# Fitting a helical minibinder to a SnoaL-like domain

The starting design was a 65-residue minibinder whose first helix lay across the strands and adjoining loops of its target, a SnoaL-like domain-containing protein from Actinomycetes.

Target sequence: MTQASHKPDETAVSAALFAEIQQFYGRHMRAMDECRVEDWTGDFMHDAVFATNARPEPQHGRAEIAQNAEAAARQLQEKGILRRHCVTTLELQQATGLTLLAKTYALITKTVVGARSELEFVCTCEDVLVQHEGRWFIRHRQVYRDDLPKV

Starting binder: DDDDDDDDDDDRIRDLAARAIWNYLRYQRYREYAAQGLLSPRGYRKMARYARSYRYYAALLRRLQ

Predicted starting complex, target first:
């Protein structure tokens, strides 16, 4: 006889789902690192919210998120800066059958050709992911840069 | 036709769930900051707003189920 089905921590995420989300983040962050902004932006819902303690206000909607990402990518390219978003320490919790909470660390490196690679930022990231037509999308993203005040 | 209604309900459930979870996470984060003595009076007002918004979206979600 099974108990009542309200043990979210024990049944929240299968190994297959965990691997699927790992693959999602790999593709997602590689797109950003390779300055493929349209691919990266396509992982956000049309009405997504992207907040960070590095900005005074959240970004609302895929269009605003894309505009800011394009501007940031252009500045990195102009300065000859190569970034890598090394996303790690994935923790998943299932909220509904189509909605996940994903918590990660992001180790962001900076390299300029001819100089030493360095750890530029360490961040925590909290994403609400939704599944739509068999694909995962970011509905909300909150990033906290550890080097800035969090509130 | 009738099939369109099911798609709209699924989209609304996903939207409400995402909004509820977001506000819950923001509330929990601010609670942690409060425990560390890091919240201004404005921070406490934001924390209360996140709690209210969570309860609002959670209640709407329950009515659809």
């Amino acid at each position: 006889m099974t108990q009542a089905s309200h043990k979210p921590d024990e049944t929240a995420v299968s190994a297959a789902l965990f691997a699927e989300i790992q693959q999602f983040y790999g593709r997602h962050m590689r797109a950003m690192d390779e300055c493929r902004v349209e691919d990266w932006t396509g992982d956000f819902m049309h009405d997504a919210v992207f907040a960070t303690n590095a900005r005074p206000e959240p970004q609302h909607g895929r269009a605003e998120i894309a505009q800011n990402a394009e501007a940031a990518a252009r500045q990195l390219q102009e300065k000859g800066i190569l970034r890598r978003h090394c996303v790690t320490t994935l923790e998943l919790q299932q909220a509904t059958g189509l909605t996940l909470l994903a918590k990660t660390y992001a180790l962001i490196t900076k390299t300029v050709v001819g100089a030493r690679s360095e750890l530029e930022f360490v961040c925590t990231c909290e994403d609400v992911l939704v599944q739509h037509e068999g694909r995962w999308f970011i509905r909300h993203r909150q990033v906290y840069r550890d080097d800035l005040p969090k509130v | 036709d009738d099939d369109d209604d099911d798609d709209d309900d699924d989209d609304r459930i996903r939207d409400l769930a995402a909004r509820a979870i977001w506000n819950y996470l923001r509330y929990q984060r601010y609670r942690e900051y409060a425990a560390q003595g890091l919240l201004s009076p404005r921070g406490y007002r934001k924390m209360a707003r996140y709690a209210r918004s969570y309860r609002y979206y959670a209640a709407l979600l329950r009515r659809l189920q």

Near the middle of that helix, binder Trp22 rested on target His140, Arg141 and Gln142, while binder Ile21 and Leu25 covered a patch that included target Val128 and Leu101. Charged and polar contacts flanked this center, and binder Tyr30 and Tyr33 reached the target's C-terminus.

All structures and binding outcomes here were computed, and experiments might show something different. Each variant was made from the working design, the best binder up to that point, and compared with it. Swaps always name binder residues.

## The polar contacts of the first helix

Arg14His + Arg29Trp replaced two arginines. Arg14 had touched target Leu98 and hydrogen-bonded to His132, while Arg29 had formed a salt bridge with target Glu126 and leaned on Tyr144. Predicted recognition of the target was poorer than in the starting design, which was retained. The binder could not be placed reliably, so neither swap could be singled out as the cause.

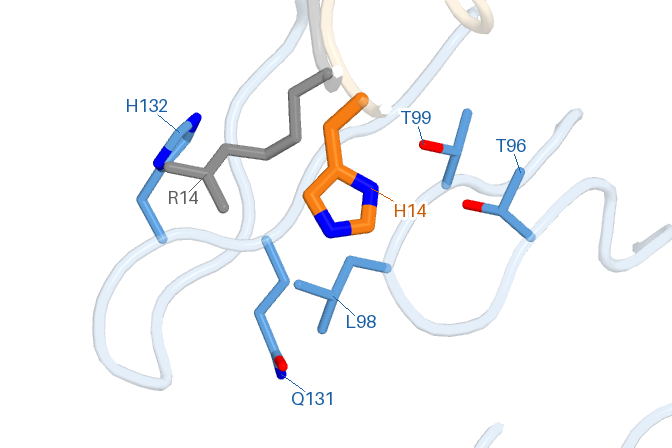
Arg14His is shown near target Leu98 and His132, with the old side chain gray, the new one orange and target residues blue. Throughout, dashed lines are the polar contacts of just the one model drawn; only those that persist from model to model count as bonds in the text.

In Arg19Tyr + Arg26Trp, the first arginine had sat near the like charge of target Arg139, and the second had hydrogen-bonded to target Gln142 and Tyr144. The modelled complex appeared about as stable as before, and the pair was set aside. Tyr19 hydrogen-bonded to target Arg139, but Trp26 merely rested on Gln142, and binder Asp15 lost its salt bridge to Arg139. Gains and losses may have cancelled.

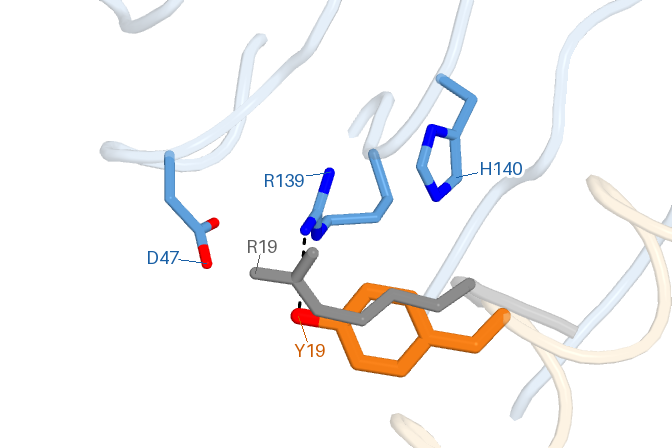
Arg19Tyr is shown with target Asp47, Arg139 and His140.

Asp11Glu + Arg14Ala lengthened an acid that had grazed target His132 and trimmed the arginine bonded to that histidine. Introducing the pair greatly raised predicted affinity, and this became the working design. Glu11 lay against target His132, hydrogen-bonding to it and to the Glu133 backbone. Ala14 still touched target Leu98, and its backbone bonded to Thr99. Glutamate's extra reach and alanine's small size may together have seated the helix better, although neither was tested alone.

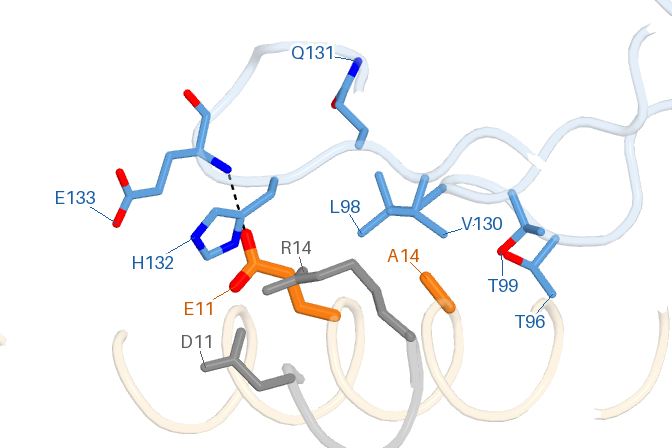
Asp11Glu + Arg14Ala is shown with target Leu98, Thr99, His132 and Glu133.

Arg19Asn + Arg26Gln substituted neutral amides. Arg19 now paired with target Asp47 while remaining near Arg139, and Arg26 still bonded to target Gln142 and Tyr144. Predicted binding improved, and both swaps were carried forward. Asn19 hydrogen-bonded to target Arg139 and His140, and Gln26 kept the bond to Gln142. The pair probably relieved charge repulsion while still supplying polar partners.

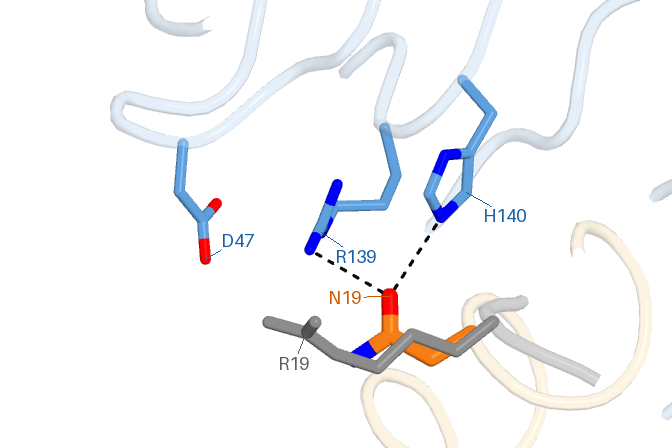
Arg19Asn is shown with target Asp47, Arg139 and His140.

## The rim of the interface and the second helix

Glu32Asp + Leu38Arg changed an acid with no lasting target contact and a loop leucine that rested on target Val151. Predicted recognition was about equal to that of the working design, which stood. Neither new residue found a steady partner, suggesting that the leucine's contact was dispensable.

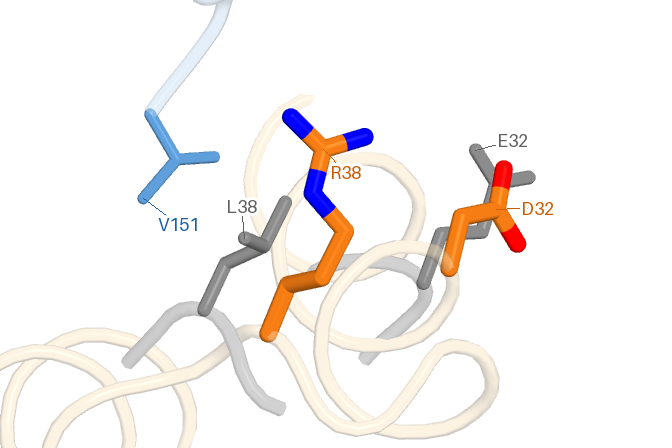
Glu32Asp + Leu38Arg is shown with target Val151.

In Asp10Ala + Arg42Lys, the aspartate had brushed target Leu98 and the arginine had formed a salt bridge with target Glu57. The modelled complex appeared about as stable, and neither swap was kept. Ala10 remained marginal, while lysine preserved the bridge, so either positive side chain seemed adequate.

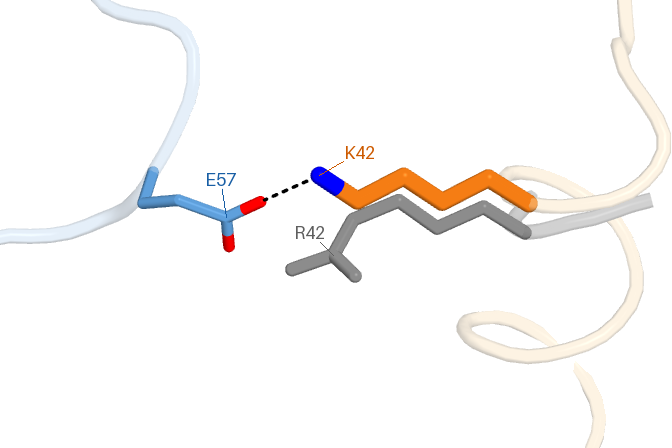
Arg42Lys is shown with target Glu57.

Tyr56Lys replaced a second-helix residue with no steady partner on the target. It left predicted affinity about level and was not adopted. The lysine also made no lasting contact, which probably explained the indifference.

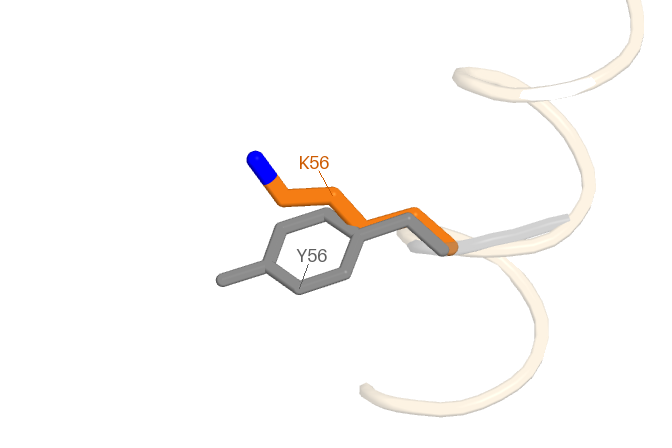
Tyr56Lys is shown with no target residue close enough to draw.

Arg49Ala removed a charge from the same helix, again at a position without steady target contact. Predicted binding held, and the working design stayed. Alanine was likewise unengaged, suggesting that the charge had contributed little.

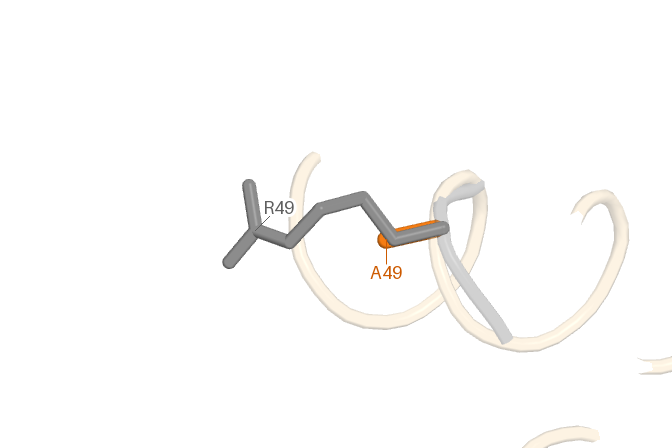
Arg49Ala is shown with no target residue in drawing range.

Asp10Ala was next made alone, removing the acid that skimmed target Leu98. Computed recognition was essentially unchanged, and the swap was left out. Alanine made the same glancing contact.

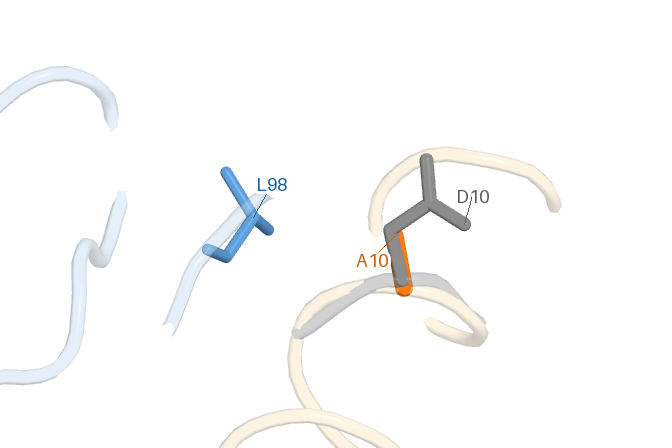
Asp10Ala is shown with target Leu98.

Asp10Ala + Met47Leu combined that swap beside target Leu98 with one at a methionine lacking steady target contact. The complex was predicted to be about as stable, and the pair was dropped. Neither new side chain gained a partner.

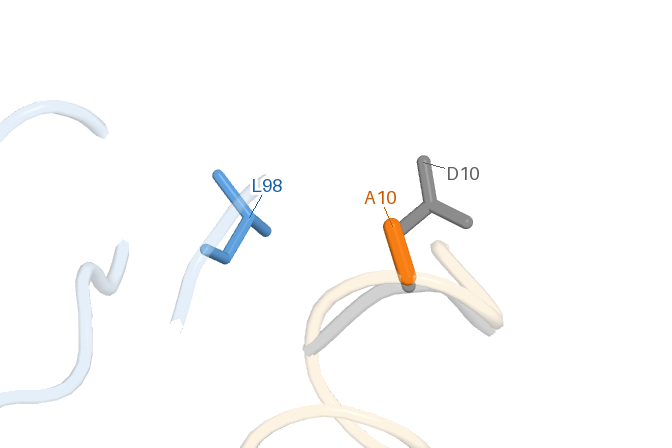
Asp10Ala is shown beside target Leu98.

## Along the strands and their edges

Gln26Asn + Leu38Lys shortened the amide bonded to target Gln142 and replaced the leucine on target Val151. Introducing them lowered predicted affinity, so both were discarded. Asn26 scarcely reached Gln142, and Lys38 had no stable contact. Because losing the leucine's contact had been tolerated earlier, the missing hydrogen bond was the likelier cause, though it was not isolated.

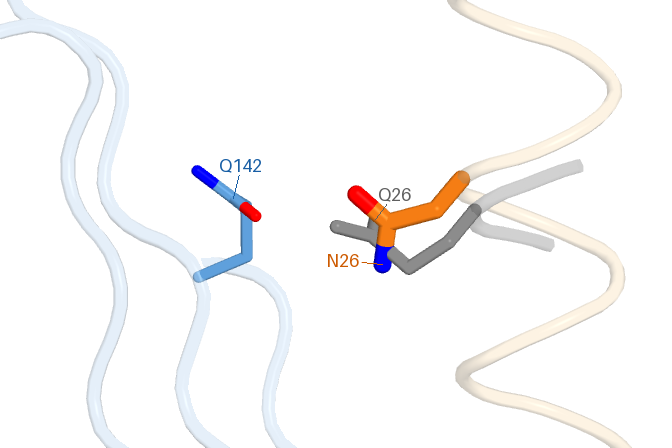
Gln26Asn is shown with target Gln142.

Asp10Ala + Ala51Leu altered the light contact with target Leu98 and enlarged an unengaged second-helix alanine. Predicted binding held, leaving the working design in place. Ala10 still only grazed the target, and leucine's added bulk apparently found no surface there to cover.

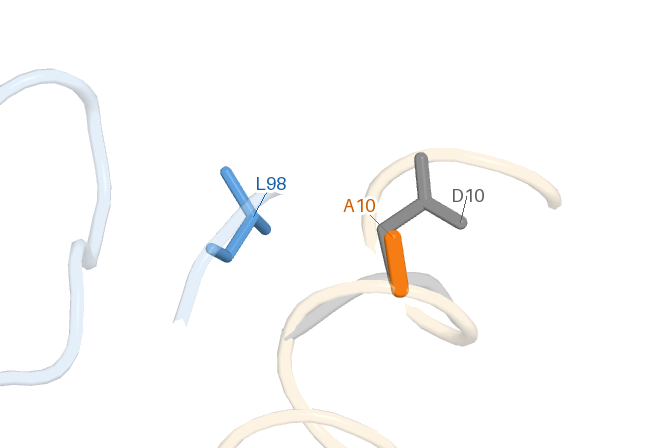
Asp10Ala is shown next to target Leu98.

Leu25Met replaced a leucine that, in the working design, only brushed target Leu101. Predicted recognition was about equal, and leucine was retained. Methionine settled against target Leu101 and Glu126, but the fuller contact brought no evident benefit.

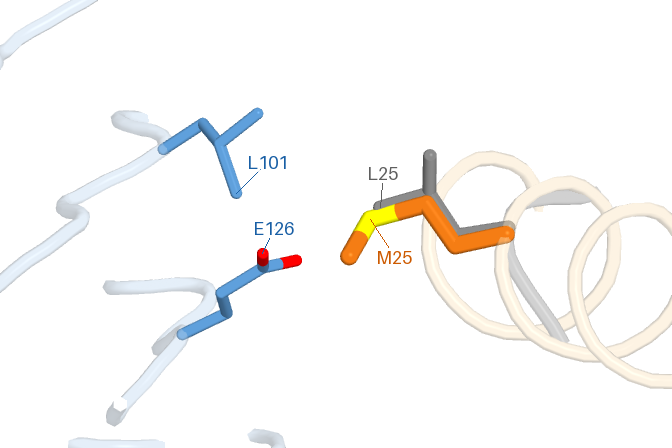
Leu25Met is shown with target Leu101 and Glu126.

Asn19Gln + Arg42Tyr changed the amide bonded to target Arg139 and His140 and the arginine paired with target Glu57. The modelled complex appeared about as stable, and the pair was not kept. Gln19 lay against target His140 and Tyr42 against target Glu57, each with a hydrogen bond. The added packing may have offset the lost Arg139 bond and Glu57 salt bridge.

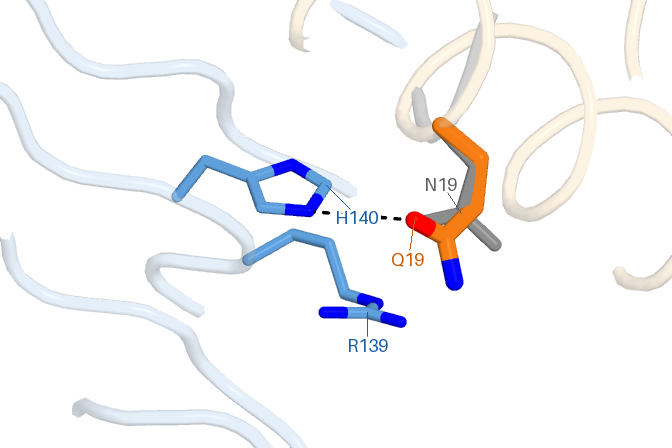
Asn19Gln is shown with target Arg139 and His140.

## The target's C-terminus and nearby strands

Tyr33Gly removed a ring that had hydrogen-bonded to target Tyr144 and rested on Lys150 and Val151. The swap raised predicted affinity and entered the working design. Glycine hardly met Val151, but binder Arg29 gave up its salt bridge with target Glu126, hydrogen-bonded to Gln142 and lay against Tyr144. Binder Ile21 also shifted from target Leu101 to Val128. Although glycine usually destabilizes helices, removing bulk here may have let the neighbors fit better.

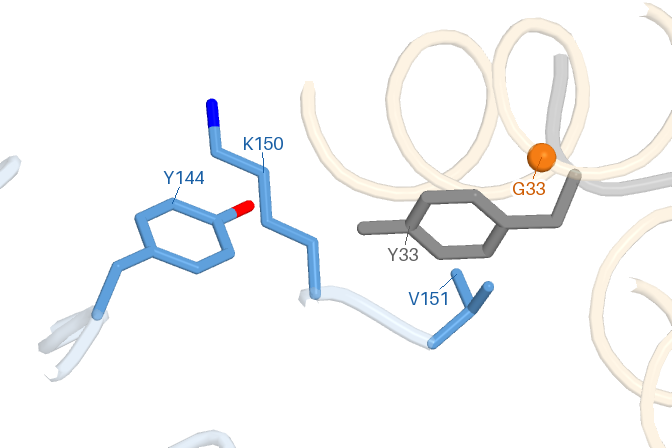
Tyr33Gly is shown with target Tyr144, Lys150 and Val151.

Asp10Ala + Leu38Arg revisited the acid grazing target Leu98 and the leucine on target Val151. Predicted binding held, and the working design was unchanged. Ala10 stayed peripheral, while Arg38 this time kept the Val151 contact, perhaps through the nonpolar stretch of its side chain.

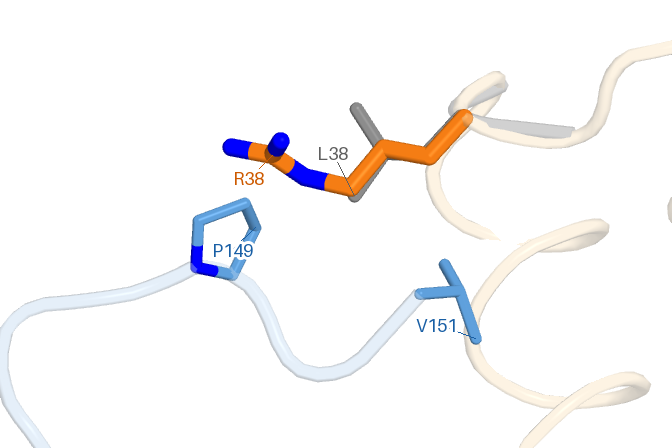
Leu38Arg is shown with target Pro149 and Val151.

Leu25Met + Arg42Lys replaced a leucine now seated on target Leu101 and the arginine bridging to target Glu57. Predicted recognition roughly matched the working design, which stood. Methionine traded Leu101 for target Glu126 and lysine kept the bridge, apparently even exchanges.

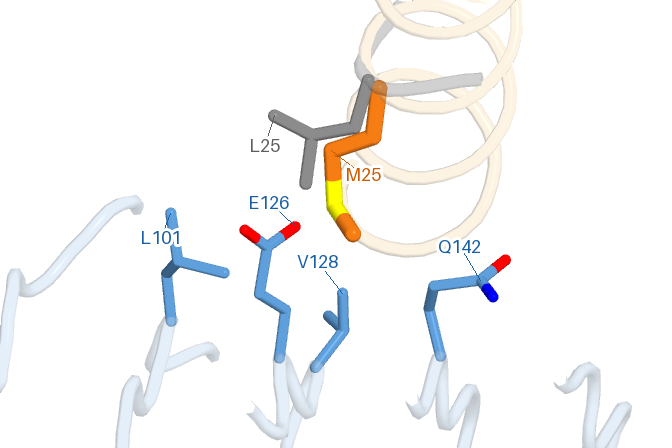
Leu25Met is shown with target Leu101, Glu126, Val128 and Gln142.

Gly33Ile put a branched side chain where glycine had only skimmed target Val151. The modelled complex appeared less stable, and glycine stayed. Isoleucine pressed on Val151, while binder Tyr30 lost its contact there. Binder Arg29 returned to target Glu126 and lost its hydrogen bonds to Gln142 and the Lys150 backbone. This reversal supported the inference that bulk at position 33 hindered its neighbors.

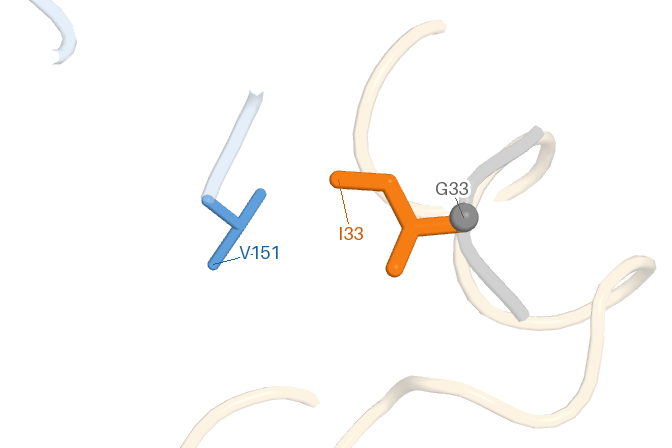
Gly33Ile is shown with target Val151.

## The interface as a whole

The best design carried Asp11Glu + Arg14Ala + Arg19Asn + Arg26Gln + Tyr33Gly. It was predicted to bind far better than the start, with a confidently modelled interface.

Final binder: DDDDDDDDDDERIADLAANAIWNYLQYQRYREGAAQGLLSPRGYRKMARYARSYRYYAALLRRLQ

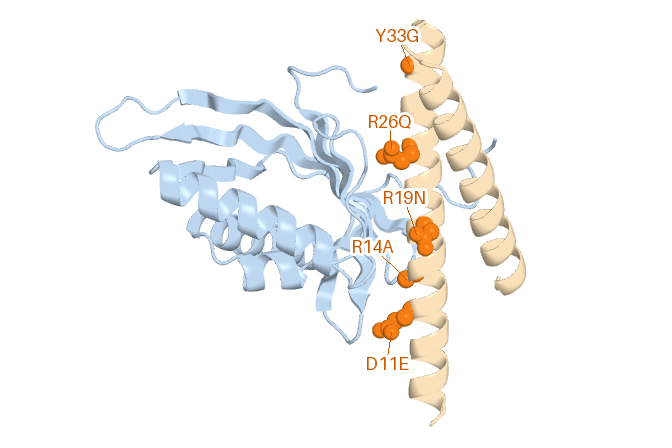
The final complex is shown with the target pale blue, the binder pale orange and side chains that differ from the start as orange spheres.

The predictions favored a helix with a nonpolar center, in which binder Trp22 covered target Val49, Ala51 and His140 through Gln142, Ile21 met target Val128, and Leu25 met target Leu101. Methionine served equally at 25, while positions 21 and 22 were never varied. Around this center, they favored glutamate at binder 11 together with alanine at 14, facing the target loops bearing His132 and Leu98. They also favored a neutral amide at binder 19, beside target Arg139 and His140, together with glutamine at 26 to reach target Gln142. Binder 42 could meet target Glu57 with arginine, lysine or tyrosine, and swaps at 10, 32, 47, 49, 51 and 56 made little difference.

The predictions disfavored His14 combined with Trp29, and Asn26 combined with Lys38. At binder 33 they preferred glycine to either tyrosine or isoleucine, suggesting that bulk beside the target's C-terminus was best avoided even when it made contacts of its own.